# Nanobody design against ribonuclease P protein component

The target is the ribonuclease P protein component from Patescibacteria bacterium.

Target sequence: MLKRKHRLPVRAKITRSSSHKSRTFRLIIYKNNNPFSRFGFVIGKKIDKRAVVRNRTKRVMRSCIEEMLPKIENGYDMLFILQKNAVGQKRESFYSEIENLFKELKLIK

Starting nanobody, numbered sequentially along the chain: QVQLVESGGGLVQAGGSLRLSCAASGFTSSYYILAWYRQAPGKEREWVAAIQIPYDIIKYADSVKGRFTISRDNAKNTVYLQMNSLKPEDTAVYYCYVFSFDEYWGQGTQVTVSA

Co-folded model of the target and the binder:
């Protein structure tokens, strides 16, 4: 389980989590007992076989989160499960999609 | 890769002070959480103090506010935890922690506070 050792920690059975569908990803979110929110990104080989593409897509989303950080509510672990149409999406589109979902969920301060 | 090396633990009398250090190397992100966690025997690991980079937002657990101070070295990726007015209930293994979309733990350093 080396990969799990380097991933966002998630309890084995999360009964307090919620799942929210967006156009290019599904968001799994639950409260944590930590001072800051934490973010994880998953894109499976089924979405795109090419590791370079999968890593680039995650990197773009991570940069959006980094920019939004000051206005995101704390105390949540958030797992983004990327879907097929996330591949090739522009940074500005990811930013807007994430921001709109976060506003809907009251995750923007 | 990412390596975390803690130091500064030990035995101290109640009311005393200790300073923990954590040298962190090998990460390349501009975003990360630097933190100290602790775990007392028979208890779950809990966070104690944390800094969110790059905005340098600092938070403390209520049980240590006013007694502990987290800081970092400007030139190095070294995190410090200054622990003052130590109590027996602060006895625990203290872990250095880094999160940057993945999490990394140090091996821990024992802090023992005698009555």
């Amino acid at each position: 389980m080396l990969k799990r050792k380097h991933r966002l920690p998630v309890r084995a059975k999360i009964t307090r989590s919620s799942s929210h569908k967006s156009r290019t990803f599904r968001l799994i979110i639950y409260k944590n007992n930590n001072p800051f929110s934490r973010f994880g990104f998953v894109i499976g080989k089924k979405i795109d076989k090419r590791a370079v593409v999968r890593n680039r897509t995650k990197r773009v989303m991570r940069s959006c989160i980094e920019e939004m950080l000051p206005k995101i509510e704390n105390g949540y672990d958030m797992l983004f499960i990327l879907q097929k149409n996330a591949v090739g999406q522009k940074r500005e589109s990811f930013y807007s999609e994430i921001e709109n979902l976060f506003k809907e969920l009251k995750l923007i301060k | 890769q990412v390596q975390l090396v803690e130091s500064g633990g030990g035995l101290v009398q109640a009311g005393g002070s200790l300073r923990l250090s954590c040298a962190a190397s090998g990460f390349t992100s501009s975003y990360y959480i630097l933190a100290w966690y602790r775990q007392a025997p028979g208890k779950e690991r809990e966070w104690v103090a944390a800094i969110q980079i790059p905005y340098d937002i600092i938070k403390y657990a209520d049980s240590v506010k006013g007694r502990f101070t987290i800081s970092r070295d400007n030139a190095k990726n070294t995190v410090y935890l200054q622990m003052n007015s130590l109590k027996p209930e602060d006895t625990a293994v203290y872990y250095c922690y880094v999160f940057s979309f993945d999490e990394y733990w140090g091996q821990g350093t024992q802090v023992t506070v005698s009555a």

All structures and effects described here are computed, and none has been measured by experiment.

## Step 1: Tyr31Gln

Predicted binding after Tyr31Gln is far worse than that of the running best, which is the starting design. The binder's Tyr31, in CDR1, packs against Glu66 and Leu69 on a target helix. With glutamine there, no reliable pose emerges. A polar amide is probably a poor substitute for the ring against the nonpolar Leu69.

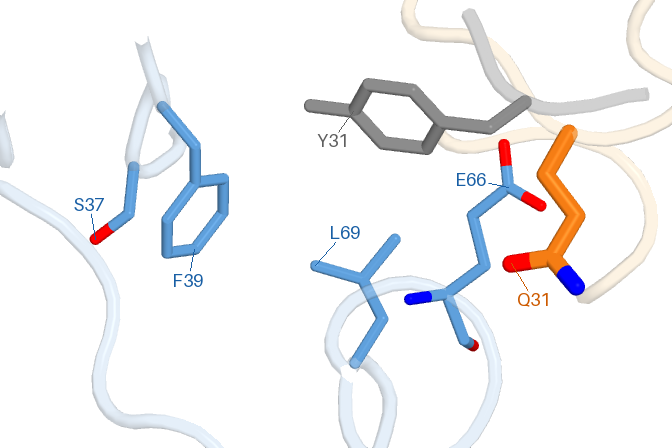
Tyr31Gln near target Ser37, Phe39, Glu66 and Leu69, with the old side chain gray, the new one orange and the target's residues blue. Throughout, dashed lines are the polar contacts of just the one model drawn; a bond that most other predictions lack is treated as absent in the text.

## Step 2: Ser29Thr, Ser30Ala and Phe99Leu

As a result of Ser29Thr, Ser30Ala and Phe99Leu, much of the predicted affinity is lost. The two CDR1 serines only graze target Glu66, while Phe99 in CDR3 rests on target Leu8 and Arg38. The variant cannot be placed with confidence. Losing the aromatic ring is a plausible cause, but the three changes cannot be separated.

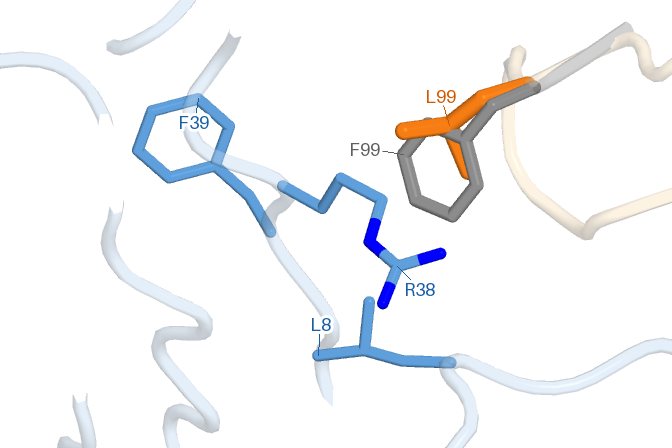
Phe99Leu with target Leu8, Arg38 and Phe39, the variant laid onto the earlier design's pose.

## Step 3: Tyr31Arg

Comparing Tyr31Arg with the running best, the predicted advantage goes to the running best by a wide margin. The tyrosine's packing on target Glu66 and Leu69 gives way to an uncertain pose. Arginine could in principle pair with Glu66, yet it fares poorly, as glutamine does. This suggests that the site values a nonpolar surface above a complementary charge.

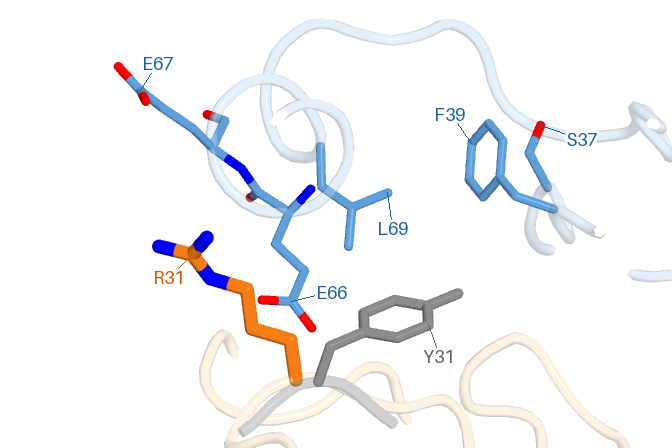
Tyr31Arg with target Ser37, Phe39, Glu66, Glu67 and Leu69.

## Step 4: Gln52Glu

The change is Gln52Glu, and the binder's modelled hold on the target becomes much looser. Gln52, in CDR2, lies against target Phe36 and Leu69. Glutamate only brushes target Asn74 in a shifted pose, and the binder's Ile57 and Lys59 also come off Phe36. The two side chains are nearly the same shape, so the likely problem is trading a neutral amide for a charge that is costly to bury beside hydrophobic residues.

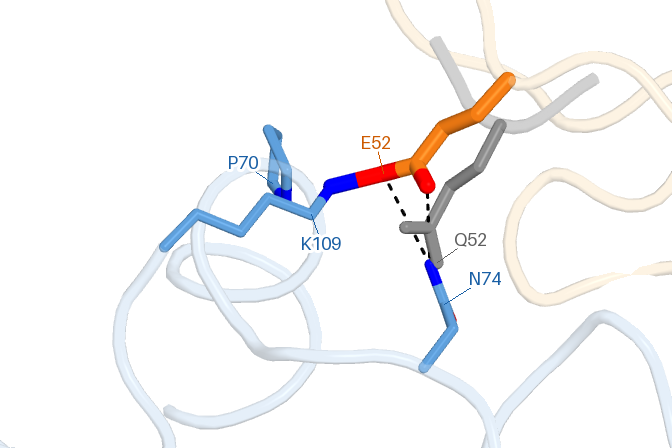
Gln52Glu with target Pro70, Asn74 and Lys109, the old binder laid onto the new pose.

## Step 5: Phe99Met

The verdict on Phe99Met is sharply reduced predicted binding. The phenylalanine's contacts with target Leu8 and Arg38 disappear into a pose too uncertain to interpret. Methionine is hydrophobic but flexible, and it has no flat face to lay against an arginine. With the leucine variant of step 2, this points to a need for the ring itself.

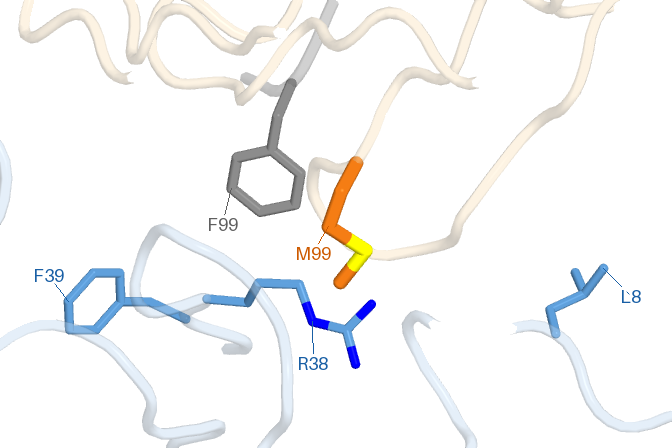
Phe99Met with target Leu8, Arg38 and Phe39.

## Step 6: Phe101Gly, Asp102Glu and Glu103Asp

Binding after Phe101Gly, Asp102Glu and Glu103Asp, all in CDR3, is predicted to be worse than that of the running best. Phe101 packs on target Phe39, Phe41, Arg62 and Glu66, whereas glycine makes no lasting contact. Position 102 trades a light touch on target His6 and Arg7 for one on Arg4. Asp103 keeps the salt bridge to target Arg38 but loses the packing on Pro9.

CDR1 picks up some contacts: Ser30 hydrogen-bonds to target Glu66, and Tyr31 reaches target Phe39 and the Ser37 backbone. These apparently do not make up the loss, which cannot be assigned to any single change. The starting design remains the running best.

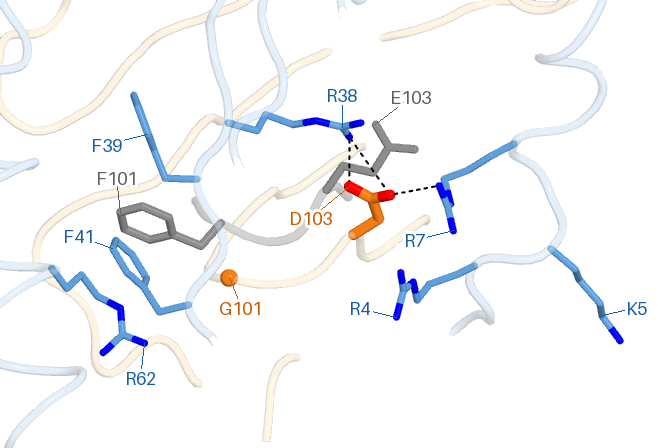
Glu103Asp and Phe101Gly with target residues including Arg38, Phe39, Phe41 and Arg62.

## Step 7: Tyr31Leu

As a result of Tyr31Leu, predicted affinity toward the target is gained. Leucine keeps the tyrosine's contacts with target Glu66 and Leu69 and adds Arg62 and Ile65 on the same helix. A compact, branched hydrocarbon seems to nestle here better than the ring or either polar replacement.

Elsewhere, the binder's Ser30 gains a hydrogen bond to target Glu66, and Ile33 reaches target Arg38. The binder's Trp47 loses its bond to the target Asn33 backbone, and Phe101 leaves target Phe39 and Phe41. Tyr31Leu is carried forward.

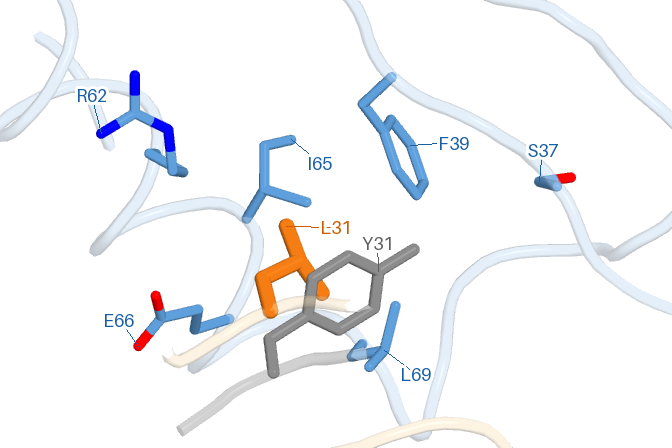
Tyr31Leu with target Ser37, Phe39, Arg62, Ile65, Glu66 and Leu69.

## Step 8: Ile33Val

Set against the running best, Ile33Val is at a large disadvantage in predicted binding. Ile33, in CDR1, spans target Phe36 and Arg38. Valine, one carbon shorter, reaches only Phe36. The lost contact may matter in this version of the binder, though it is a small difference for so large a drop. Isoleucine stays.

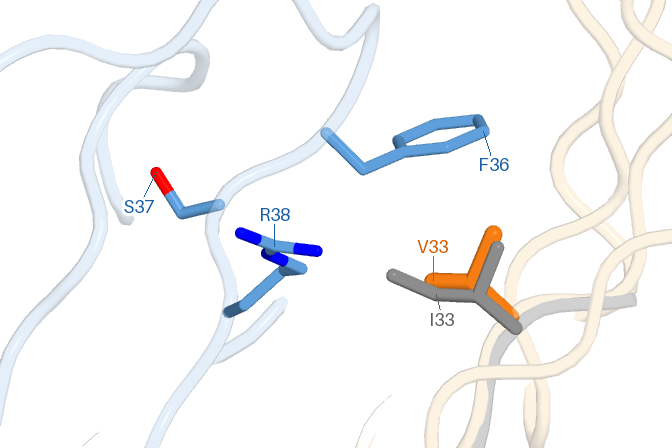
Ile33Val with target Phe36, Ser37 and Arg38.

## Step 9: Tyr55Arg, Phe101Leu and Tyr104Ala

With Tyr55Arg, Phe101Leu and Tyr104Ala, the binder's computed hold on the target is far looser. In the running best, Tyr55 of CDR2 covers target Leu69 and Pro70 and hydrogen-bonds to the Glu66 backbone. In CDR3, Phe101 leans on target Arg62, and Tyr104 hardly meets target Arg4. The variant has no dependable pose. Three aromatic rings go at once, so the responsible change is unknown.

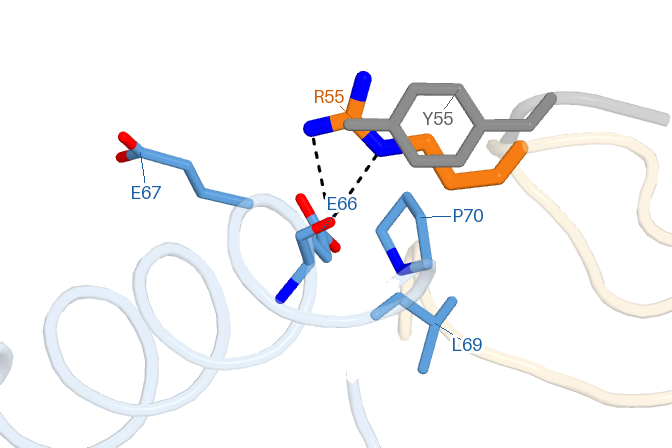
Tyr55Arg with target Glu66, Glu67, Leu69 and Pro70.

## Step 10: Phe101Gly

The verdict on Phe101Gly alone is improved predicted binding. Since Leu31 arrived, Phe101 packs only on target Arg62. Glycine gives that up and lightly touches target Leu8 and Phe39. These contacts hardly explain the gain, but removing an underused ring may let the loop settle closer to the target.

The same change is part of the weaker variant in step 6, where it has Tyr31 and two other changes for company. That result therefore says little about glycine alone. Gly101 joins Leu31 in the running best.

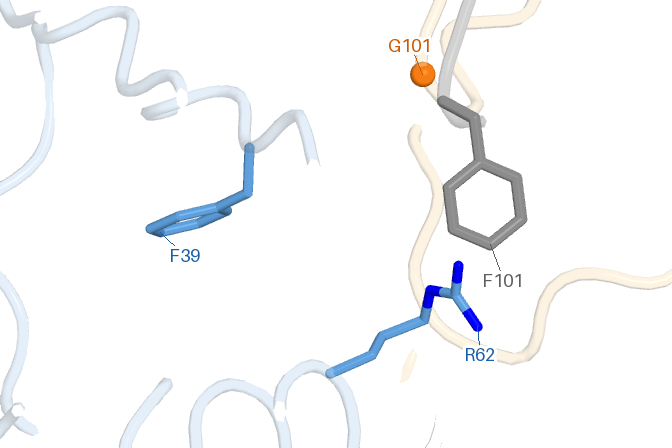
Phe101Gly with target Phe39 and Arg62.

## Step 11: Ser100Ala

Predicted binding after Ser100Ala is on par with that of the running best. Neither serine nor alanine at this CDR3 position keeps a steady contact with the target, so the hydroxyl appears dispensable. The running best is unchanged.

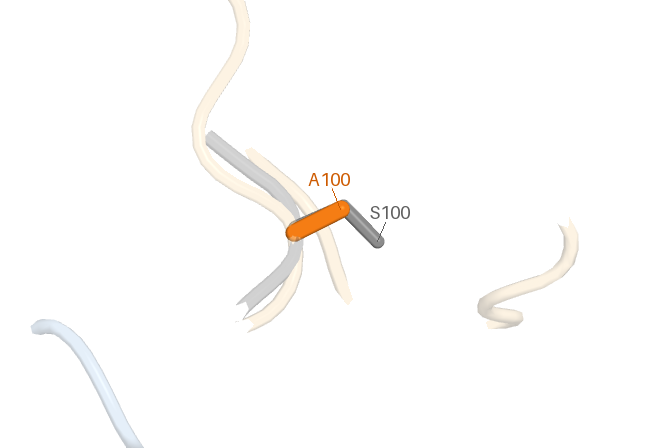
Ser100Ala, with no target residue close enough to be drawn.

## Step 12: Ile33Val, Tyr97His and Ser100Ala

As a result of Ile33Val, Tyr97His and Ser100Ala together, predicted affinity rises. This time Val33 retains both of isoleucine's partners, target Phe36 and Arg38. In CDR3, Tyr97's hydrogen bond to Arg38 dwindles to a faint contact from histidine, and Ala100 just reaches target Phe39.

The binder's Glu103 loses its salt bridge to Arg38, but Ala50 now packs on target Pro35, Gln52 bonds to the target Ser37 backbone, and Phe99 packs on target Phe39. Smaller side chains may allow a closer fit along this stretch. No single change can take the credit: Ile33Val does badly in step 8, before Gly101, and Ser100Ala alone is neutral. All three are carried forward.

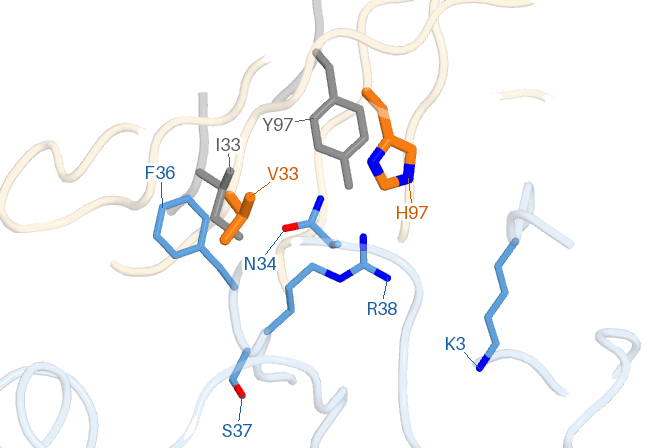
Ile33Val and Tyr97His with target Lys3, Asn34, Phe36, Ser37 and Arg38.

## Step 13: Gly101Leu

Between Gly101Leu and the running best, predicted binding strongly favors the running best. Gly101 now forms a backbone-to-backbone hydrogen bond with Phe39, on a target strand. With leucine, no credible pose is found. Such a bond needs the two main chains close together, and a side chain may obstruct that approach or disfavor the loop shape it requires.

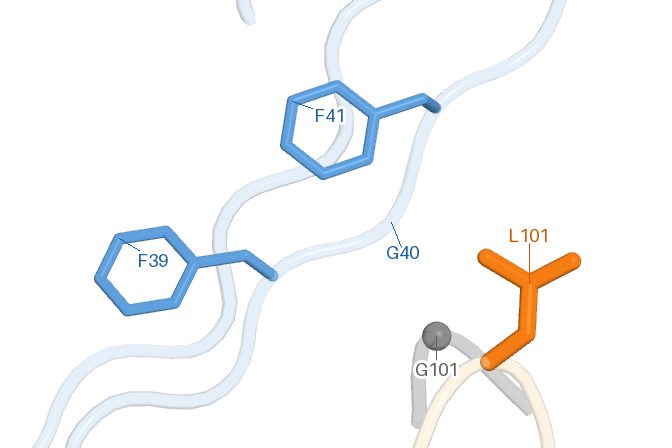
Gly101Leu with target Phe39, Gly40 and Phe41.

## Step 14: Gly101Lys

The change is Gly101Lys, and the expected hold on the target is much looser. Again, the arrangement with the backbone bond to target Phe39 yields to an unreliable pose. Lysine's charge may be unwelcome near target Arg62, but neutral leucine also does badly, so the loss of glycine's small size and flexibility is the simpler explanation. The earlier designs accommodate Phe101, but with its side chain making the contacts.

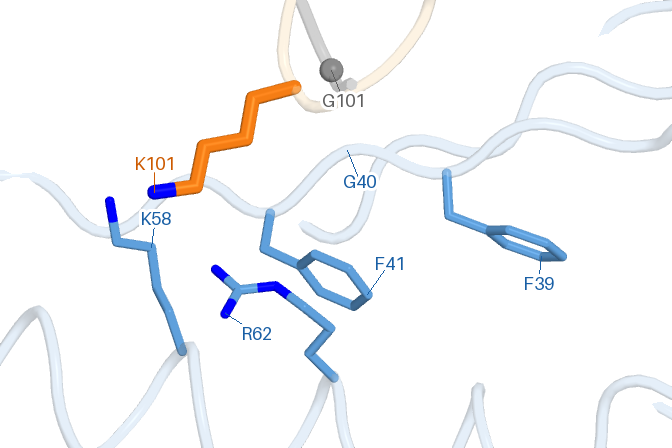
Gly101Lys with target Phe39, Gly40, Phe41, Lys58 and Arg62, the variant laid onto the earlier design's pose.

## Step 15: Tyr55His

The verdict on Tyr55His is essentially unchanged predicted binding. Histidine preserves the hydrogen bond to the target Glu66 backbone and the packing on Leu69, losing only the contact with Pro70. A smaller ring that can donate a hydrogen bond seems sufficient. Tyr55 stays in the running best.

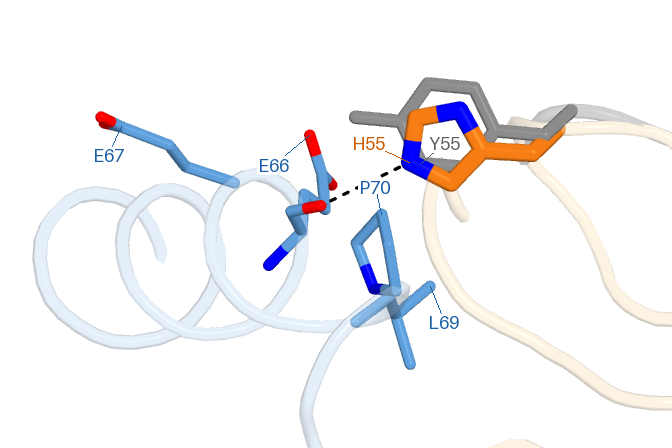
Tyr55His with target Glu66, Glu67, Leu69 and Pro70.

## Step 16: Glu103Asp

Modelled binding after Glu103Asp is far worse than that of the running best. Glu103 has no stable target contact by this point, while the shorter aspartate ends up near target Asp77, a like charge, in a shifted pose. The binder's His97 gains a hydrogen bond to target Arg38, but Leu31 loses the packing it now has on target Phe39, Phe41 and Ile65.

Repulsion and the loosened Leu31 probably both contribute, although the contacts do not show what starts the shift. Asp103 pairs with Arg38 in step 6, so its effect seems to depend on the surrounding design.

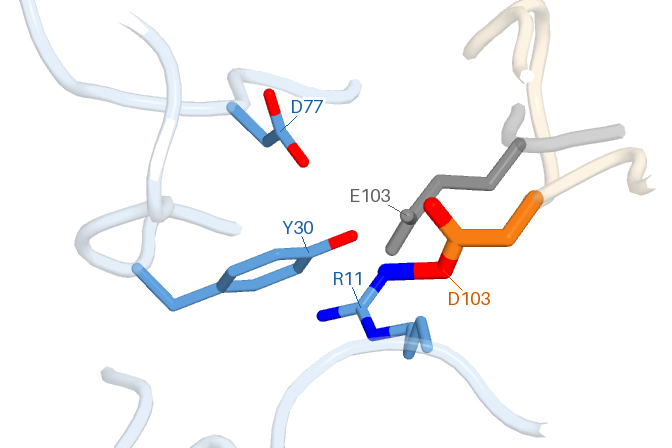
Glu103Asp with target Arg11, Tyr30 and Asp77, the old binder laid onto the new pose.

## Step 17: Gln52Met

As a result of Gln52Met, a great deal of predicted affinity is lost. Methionine still packs on target Phe36 and Leu69 but cannot reproduce glutamine's hydrogen bond to the Ser37 backbone. The binder's Ser30 switches from target Glu66 to Arg62, and Leu31 comes away from target Phe39 and Phe41. New hydrogen bonds from framework residues Tyr37 and Arg45, to target Arg38 and Asn33 respectively, evidently do not compensate. Given the glutamate result, this position appears to need a side chain that is both neutral and polar.

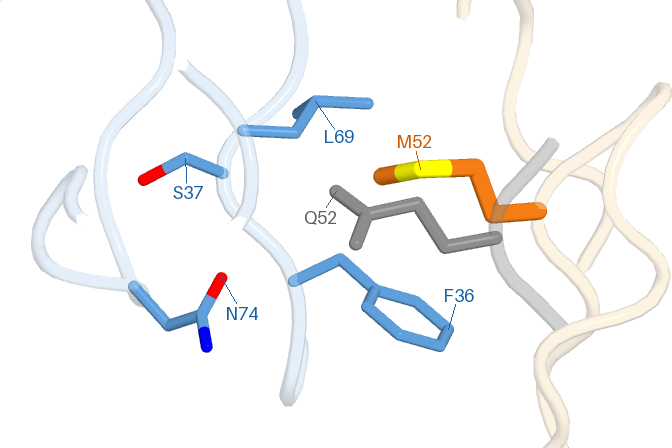
Gln52Met with target Phe36, Ser37, Leu69 and Asn74.

## The final design

The best design overall is the one from step 12, carrying Tyr31Leu, Ile33Val, Tyr97His, Ser100Ala and Phe101Gly. It is predicted to bind far better than the starting design, and its interface is modelled with confidence.

Final sequence: QVQLVESGGGLVQAGGSLRLSCAASGFTSSLYVLAWYRQAPGKEREWVAAIQIPYDIIKYADSVKGRFTISRDNAKNTVYLQMNSLKPEDTAVYYCHVFAGDEYWGQGTQVTVSA

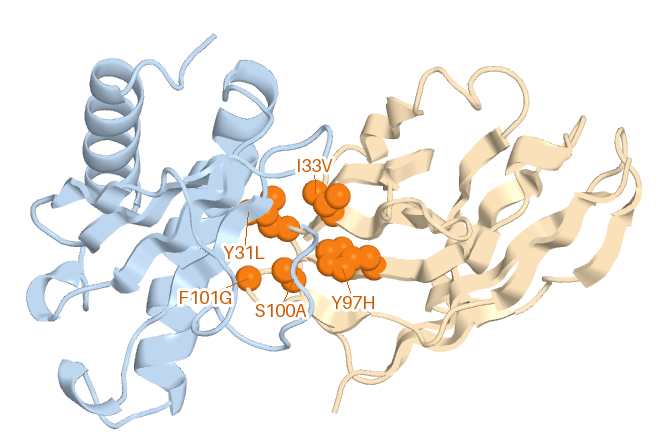
The whole final complex, with the target pale blue, the binder pale orange and the side chains that differ from the start as orange spheres.

## What this target wants from a binder

The predictions favor a binder that covers two adjoining surfaces of the target: the loop and strand from Asn34 to Phe41, and the helical face from Arg62 to Pro70. Binder position 31 links them and does best with a compact hydrophobic side chain, leucine, which packs on target Phe39, Phe41, Arg62, Ile65, Glu66 and Leu69. Gln52 also spans both, combining packing with a hydrogen bond to the Ser37 backbone.

Along the target strand, the predictions favor an aromatic ring at binder position 99, against Arg38, Phe39 and Asp77, and glycine at 101 for backbone pairing with Phe39. On the helix, tyrosine and histidine serve about equally at binder position 55, supported by Ser30 and Pro54. The binder's Val33, Trp47, Ala50, Ile57 and Lys59 enclose target Pro35 and Phe36, while its Tyr37 bonds to target Asn34. Valine at 33 is favored only in the combination that includes His97, Ala100 and Gly101.

The predictions disfavor glutamine or arginine at binder position 31, glutamate or methionine at 52, and methionine in place of the ring at 99. Once the CDR3 backbone pairs with the target strand, they also disfavor bulky side chains at 101 and aspartate at 103.